Mutating a nanobody against gonadal protein gdl

Target, gonadal protein gdl from Eumetazoa (possibly a single domain of it): MDIANPTPQDLQAKLYFLMEQLQHMAGELPPKYQMRLPYELLSGLANSLLNDTIFEIVKGLMEIQHVTEKHLFQQRLQLLNQQKIECQEALSATVVDDKLNSIKAALFKKHKEELKEMDMKLVLQLDQKVADQQSILEKAGVPGFYVTNNPVEIQVQMRLCDFIIRLSKMDIPA

Starting nanobody (VHH): QVQLQESGGGLVQPGGSLRLSCAASGTISTYDTMGWYRQAPGKERELVASIRSNFIPSYAESVEGRFTISRDNVKNTLYLQMNSLKPEDTAMYYCRDNWRESWGQGTQVTVSS

The predicted pose of the binder on its target:
Amino acid sequence: MDIANPTPQDLQAKLYFLMEQLQHMAGELPPKYQMRLPYELLSGLANSLLNDTIFEIVKGLMEIQHVTEKHLFQQRLQLLNQQKIECQEALSATVVDDKLNSIKAALFKKHKEELKEMDMKLVLQLDQKVADQQSILEKAGVPGFYVTNNPVEIQVQMRLCDFIIRLSKMDIPA
Amino acid sequence: QVQLQESGGGLVQPGGSLRLSCAASGTISTYDTMGWYRQAPGKERELVASIRSNFIPSYAESVEGRFTISRDNVKNTLYLQMNSLKPEDTAMYYCRDNWRESWGQGTQVTVSS
Repeated sequence: MDIANPTPQDLQAKLYFLMEQLQHMAGELPPKYQMRLPYELLSGLANSLLNDTIFEIVKGLMEIQHVTEKHLFQQRLQLLNQQKIECQEALSATVVDDKLNSIKAALFKKHKEELKEMDMKLVLQLDQKVADQQSILEKAGVPGFYVTNNPVEIQVQMRLCDFIIRLSKMDIPA
Repeated sequence: QVQLQESGGGLVQPGGSLRLSCAASGTISTYDTMGWYRQAPGKERELVASIRSNFIPSYAESVEGRFTISRDNVKNTLYLQMNSLKPEDTAMYYCRDNWRESWGQGTQVTVSS
């Protein structure tokens, strides 16, 4: 079924709804983020969302994010399983009780360091995916998105993505 | 506004286990860091565990190896599995949404013989 073309009044109602929701969601944030979400930015974003294309782009980006997180989770799980096997093999090969505690302590320290290094690598990969999302949205012309390495600006952009996703799940007029 | 509600606290003997739940009234972003905090009488609220991206946890030293944080995005629920409980784990436990800096009302955990 084709969707009927919206009237100017339908678009105005949609814009009003989007602005109301964006201002509400921005107001839920701590002041340090609210300062970076002025009316002009939210108004520009609401206008860009009158077209469903941006909602579809963000939904696609979130699907890619989900697949990426699943793959990174499996890498972490594989390390944990390898550590479990290493513990089992080392302890089963040890016949002297005095050495069991020394081996357990050494393995615990080794595995803790390995997991810390893994988690650092996983965080960097997740951060790169966020940067890729920002670049895609900037190229699509979405207000508020640009490539940056400023941590506060990255956090603002991630919240803007969250706003768009939350709006996509609402009953929007027109 | 996301509202957080903790549950699963109670009285347990030393060495016992409890599982805390924190239900959120709305969708929590996969980017949001969520966490469990605790406050014992006369002490400041302290971070117990936090989780990023549903699978990268961080723990306080005092609970590492005994507590496990997890998150279910479908149910919008945060969990804390507490094993090998000790009397010093006695506290009011709070759930926190780091993005909104919002807190739940807390659930009491008491470890006593």

The site is built mostly from helices, plus a loop carrying the target's Leu29 and Pro30. The nanobody's CDR1 lies against target Met62, Gln65, Gln133, Met158 and Asp162. CDR2 covers the stretches from Glu69 to Arg76 and from Asp119 to Asp127, while CDR3 reaches from Met158 and Arg159 across to Glu28 and Pro30. Residues are numbered sequentially along each chain, without an antibody numbering scheme.

All structures here are predicted, and every change in binding is computed from them, not measured. Each mutant is built on, and compared with, the template, meaning the best design up to that point.

The R52H mutation reduces predicted binding. In the template, Arg52 of CDR2 forms a salt bridge with the target's Asp127. Histidine is shorter and mostly uncharged at neutral pH, so it is unlikely to maintain that pairing. The mutant cannot be placed reliably on the target, which leaves this explanation an inference. Arg52 stays.

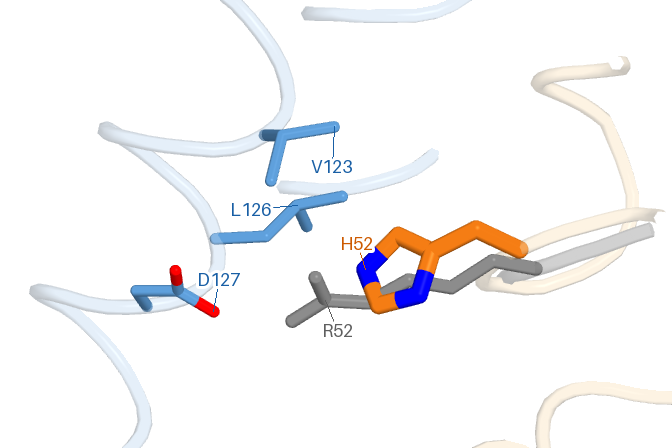
R52H beside target Val123, Leu126 and Asp127, with the old side chain in gray, the new one in orange and target residues in blue. These views use one predicted model apiece and draw its polar contacts as dashes; the description keeps to bonds found in a majority of the models.

With S53G, predicted binding is essentially unchanged. Ser53 in CDR2 only grazes the target's Glu69 and Leu126, and glycine keeps just the light contact with Glu69. Elsewhere, the binder's Glu101 gains a hydrogen bond to target Tyr33. The serine hydroxyl seems to contribute little, but with no clear gain the mutation is not adopted.

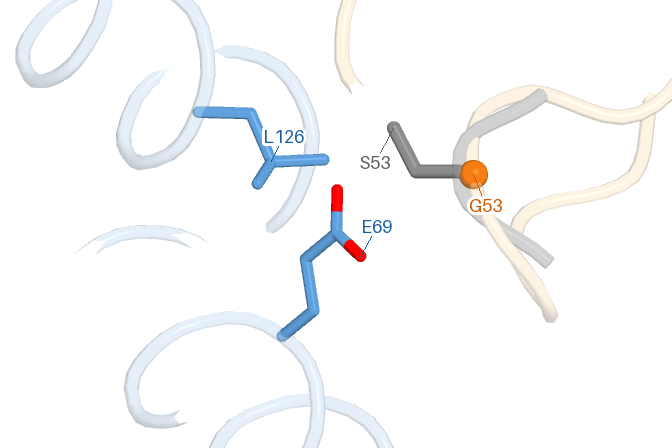
S53G with target Glu69 and Leu126.

The double mutant R52H/N54R is expected to be a much weaker binder. It again removes the arginine that pairs with target Asp127, and it adds one at CDR2 position 54, where asparagine has no consistent contact. No dependable binding geometry emerges. Evidently a positive charge nearby does not substitute for Arg52. Since the drop exceeds that for R52H alone, Arg54 may do harm of its own, at least in this combination.

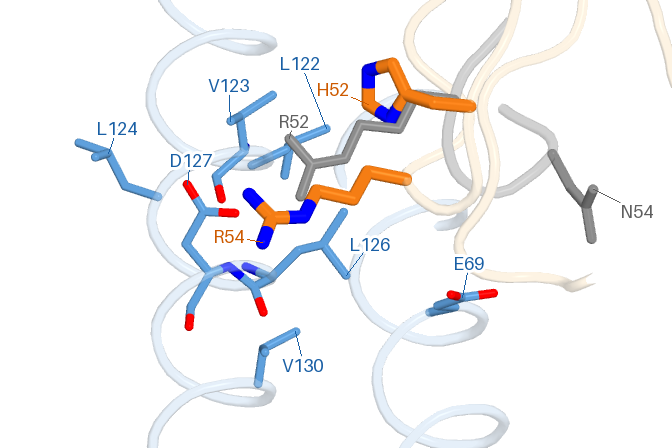
R52H/N54R laid onto the template's pose, near target Glu69, Val123, Leu126 and Asp127.

Y31P/R52N is predicted to be severely damaging. Tyr31 in CDR1 rests against the target's Met62, Gln65 and Met158 and hydrogen-bonds to Gln133. Proline offers neither an aromatic ring nor a hydroxyl, and it constrains the backbone, while asparagine at 52 cannot form a salt bridge with target Asp127. The mutant's position on the target is uncertain, and the loss cannot be divided between the mutations. Neither is kept.

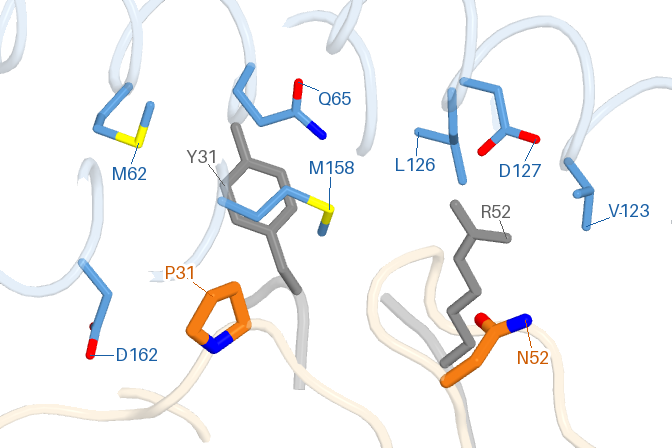
Y31P/R52N laid onto the template's pose, with target Met62, Gln65, Asp127 and Met158.

For R52Q, computed binding goes down. Glutamine is fairly long and can donate hydrogen bonds, but it has no charge to offer the target's Asp127, and again the complex is not predicted with confidence. Taken with the histidine result, this suggests that polarity alone is insufficient and that the position needs arginine's charge, its reach, or both.

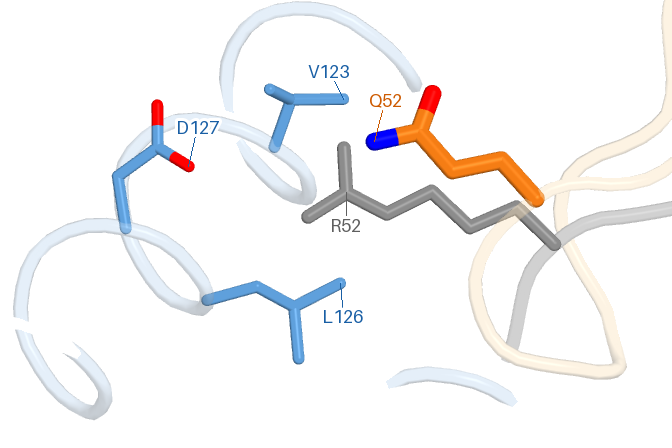
R52Q with target Val123, Leu126 and Asp127.

T30Y/W99F improves predicted binding. In CDR1, Thr30 hardly reaches the target's Glu69, whereas the larger tyrosine lies against both His66 and Glu69. In CDR3, Trp99 contacts target Met158, Arg159 and Asp162, and the smaller phenylalanine settles against Leu29, Tyr33, Gln155 and Arg159. Added surface at 30 and a better fit at 99 are both plausible, but neither mutation is tested alone, so the credit belongs to the pair. This mutant becomes the template.

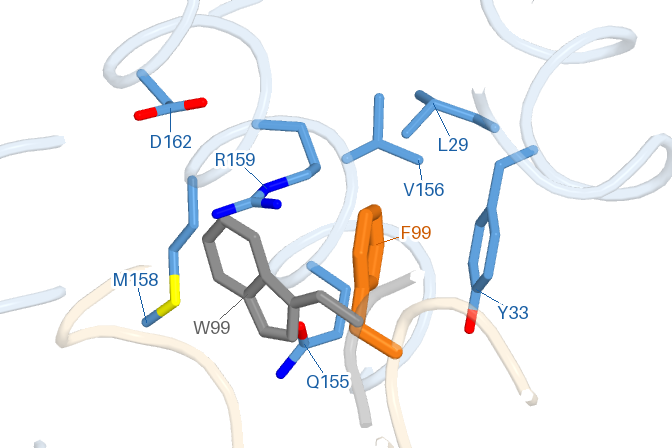
The W99F mutation of T30Y/W99F, among target Leu29, Tyr33, Gln155, Met158, Arg159 and Asp162.

F99L is expected to give a weaker binder. Leucine gives up phenylalanine's contacts with the target's Leu29, Tyr33 and Gln155. It sits against Met158 and Asp162 instead, with a backbone hydrogen bond to Arg159, and the binder's Arg52 picks up contact with target Leu126. Both side chains are hydrophobic, so the difference may lie in the broad, flat face of the aromatic ring. Phe99 is retained.

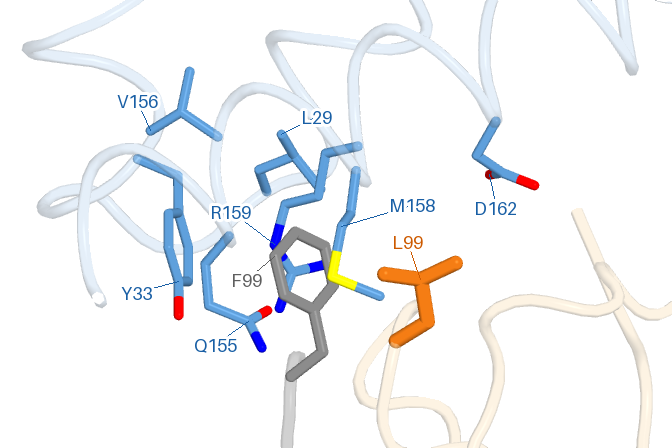
F99L with target Leu29, Tyr33, Gln155, Met158, Arg159 and Asp162.

The R100Y mutation is predicted to be advantageous. Arg100 in CDR3 forms a salt bridge with target Glu28 in the starting design, though it also lies near the like-charged Arg166. In the current template it merely brushes Pro30 and Arg159. Tyrosine presses against Glu28 and Leu29 and hydrogen-bonds to Arg166, and the binder's framework residue Gln1 gains contact with Glu28 too. A neutral ring with a hydroxyl probably suits this arginine-rich patch better than another positive charge. Tyr100 joins the template.

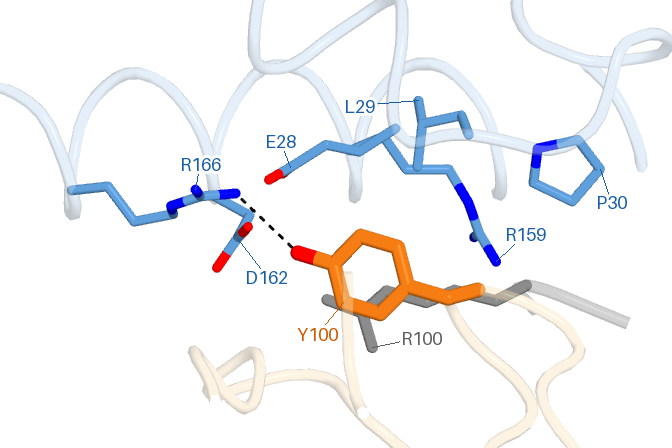
R100Y with target Glu28, Leu29, Pro30, Arg159 and Arg166.

Computed binding falls with F55I/E101G. Phe55 in CDR2 lies on the target's Leu72 and Phe73, while isoleucine keeps Phe73 and trades Leu72 for Glu69. Glu101 in CDR3 touches target Pro30 and forms a salt bridge with Lys32, and glycine does neither. Other contacts rearrange: the binder's Asp32 pairs with target Arg159, but its Gln1 leaves Glu28 and its Tyr30 loses a hydrogen bond to His66. Either the lost ring or the lost charge could be responsible, and the template keeps both.

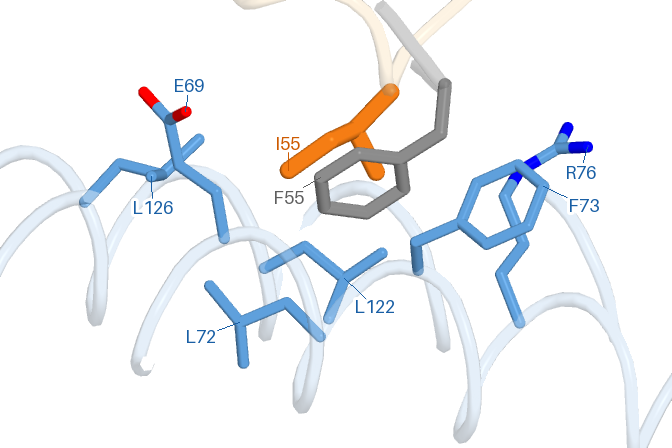
The F55I mutation of F55I/E101G, with target Glu69, Leu72, Phe73 and Arg76.

F99D sharply reduces predicted binding. In the present template, Phe99 is modelled against the target's Met158, Arg159 and Asp162, with a backbone hydrogen bond to Arg159. These are the contacts leucine made earlier, so contacts alone do not explain the preference for phenylalanine over leucine. Aspartate abandons them and instead touches and hydrogen-bonds to target Tyr33. The binder's Asp32 gains a salt bridge with Arg159, while its Gln1 loses Glu28. A small charged group is likely a poor replacement for a large nonpolar surface, even with an arginine nearby.

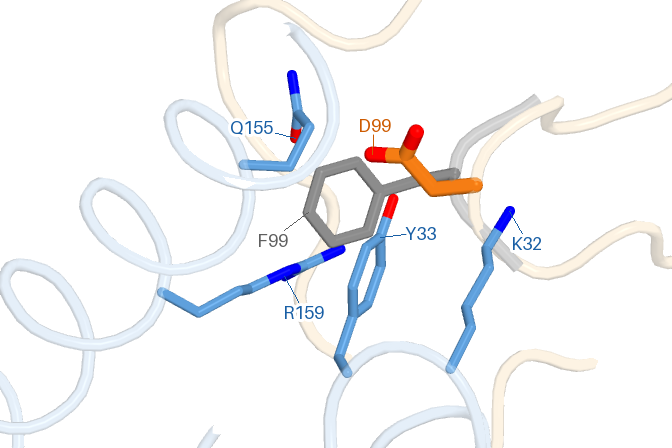
F99D with the old binder laid onto the new pose, showing target Lys32, Tyr33, Gln155 and Arg159.

Y31K/P57K is expected to bind far more weakly. Tyr31 here hydrogen-bonds to the target's Gln133 and lies against Met158 and Cys161, and Pro57 in CDR2 rests on target Arg76. The mutant has no trustworthy placement, so its contacts are unknown. Lys31 would bring charge to a largely nonpolar patch, and Lys57 could be repelled by Arg76. Either might account for the result, and both are discarded.

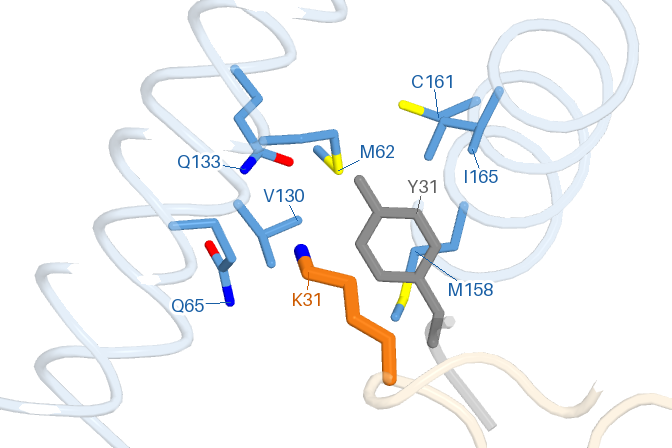
The Y31K mutation of Y31K/P57K, laid onto the template's pose near target Met62, Gln133, Met158 and Cys161.

With F99S, computed binding drops steeply. Serine hydrogen-bonds to the target's Gln155 but loses phenylalanine's contacts with Met158, Arg159 and Asp162. The neighbouring binder residue Tyr100 also comes away from target Glu28, and the framework's Glu64 from target Lys112. Serine is neutral, so charge cannot be the whole explanation for the aspartate result. The series suggests that position 99 needs nonpolar bulk, which leucine partly supplies and small polar residues do not.

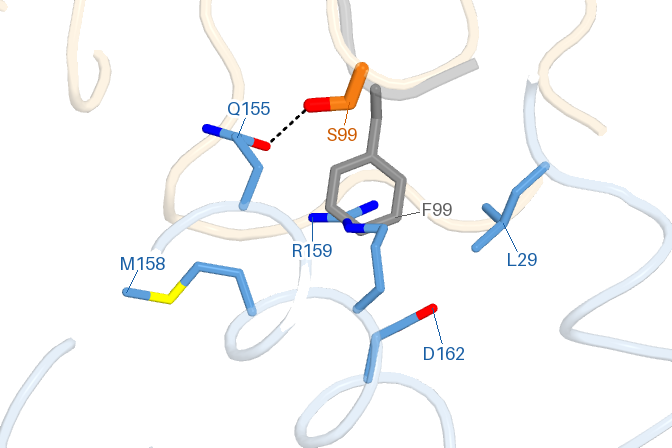
F99S with target Leu29, Gln155, Met158, Arg159 and Asp162.

S53A is predicted to be a stronger binder. Alanine touches the target's Glu69 and Leu126 just as lightly as serine does, so the contacts do not account for the gain. One possibility is that it sheds an unneeded hydroxyl while keeping the side-chain carbon that glycine lacks, although glycine was tried on an earlier template. Ala53 is carried forward.

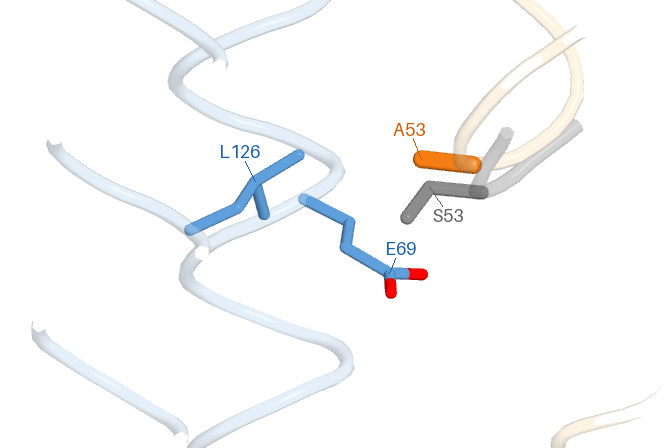
S53A with target Glu69 and Leu126.

The I56N mutation greatly reduces predicted binding. Ile56 in CDR2 sits against the target's Asp119, Leu122 and Val123. Asparagine keeps Asp119 and Val123 but loses Leu122, and the nanobody shifts on the target. Its Phe55 now reaches Leu122, while in CDR1 Ser29 loses a hydrogen bond to target Asp162 and Tyr31 parts from Cys161 and Asp162. A polar amide probably fits poorly against leucine and valine, and the distant changes suggest that Ile56 helps hold the whole binder in position.

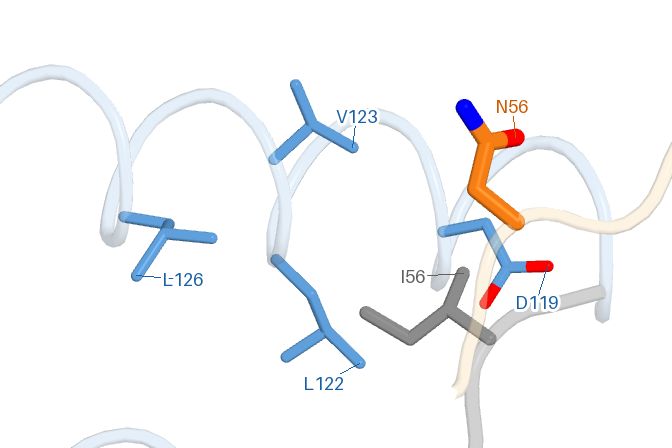
I56N with target Asp119, Leu122, Val123 and Leu126.

Y31M is predicted to be strongly damaging. In this template, Tyr31 spreads across the target's Met158, Cys161, Asp162 and Ile165. Methionine retains only Met158, and the binder's Tyr100 loses contact with target Glu28. This mutant isolates position 31 and indicates that hydrophobicity alone is not enough there. A slim, flexible chain apparently cannot cover the surface that the tyrosine ring does, so Tyr31 stays.

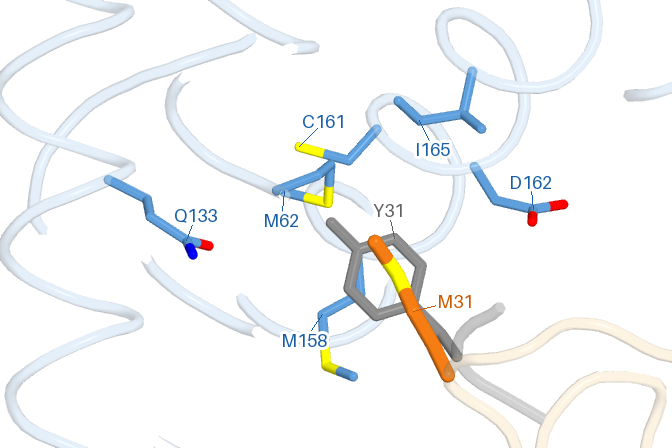
Y31M with target Met62, Gln133, Met158, Cys161, Asp162 and Ile165.

The best design overall is T30Y/S53A/W99F/R100Y. Its predicted binding is much improved over the starting nanobody, and its interface is modelled with confidence.

Final sequence: QVQLQESGGGLVQPGGSLRLSCAASGTISYYDTMGWYRQAPGKERELVASIRANFIPSYAESVEGRFTISRDNVKNTLYLQMNSLKPEDTAMYYCRDNFYESWGQGTQVTVSS

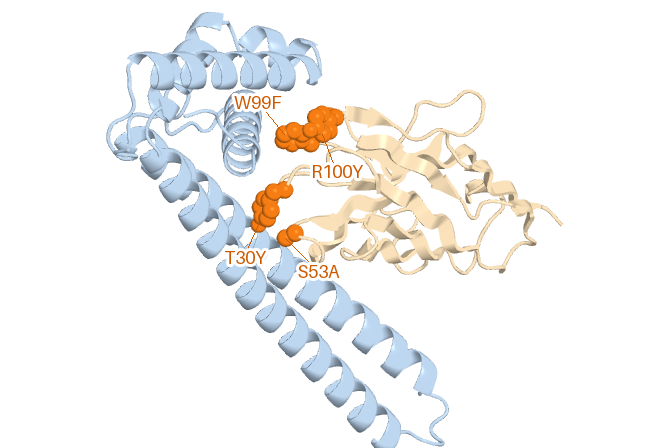
The whole final complex, with the target in pale blue, the binder in pale orange and the side chains that differ from the start as orange spheres.

The predictions favor a binder that lays aromatic rings on this target from both CDR1 and CDR3. The best-supported choices are tyrosine at 31, against the target's Met158 to Ile165 stretch, phenylalanine at 99, beside Leu29, Arg159 and Asp162, and tyrosine at 100, which covers Glu28 and Leu29 and hydrogen-bonds to Arg166. The binder's Tyr30 ends up against target Met62 and Gln65, though its benefit is seen only together with W99F.

In CDR2, the predictions favor arginine at 52 to pair with target Asp127, a small alanine at 53, and hydrophobic isoleucine at 56 against target Leu122 and Val123. The binder's Phe55 on target Leu72 and Phe73, Pro57 on Arg76, and Glu101 paired with Lys32 look worth preserving, with the caution that each was changed only in a double mutant. The changes to avoid are neutral replacements for Arg52, loss of the ring at 31 or 99, and small polar side chains at 56 or 99, where a new hydrogen bond, if one forms at all, does not appear to repay the lost packing.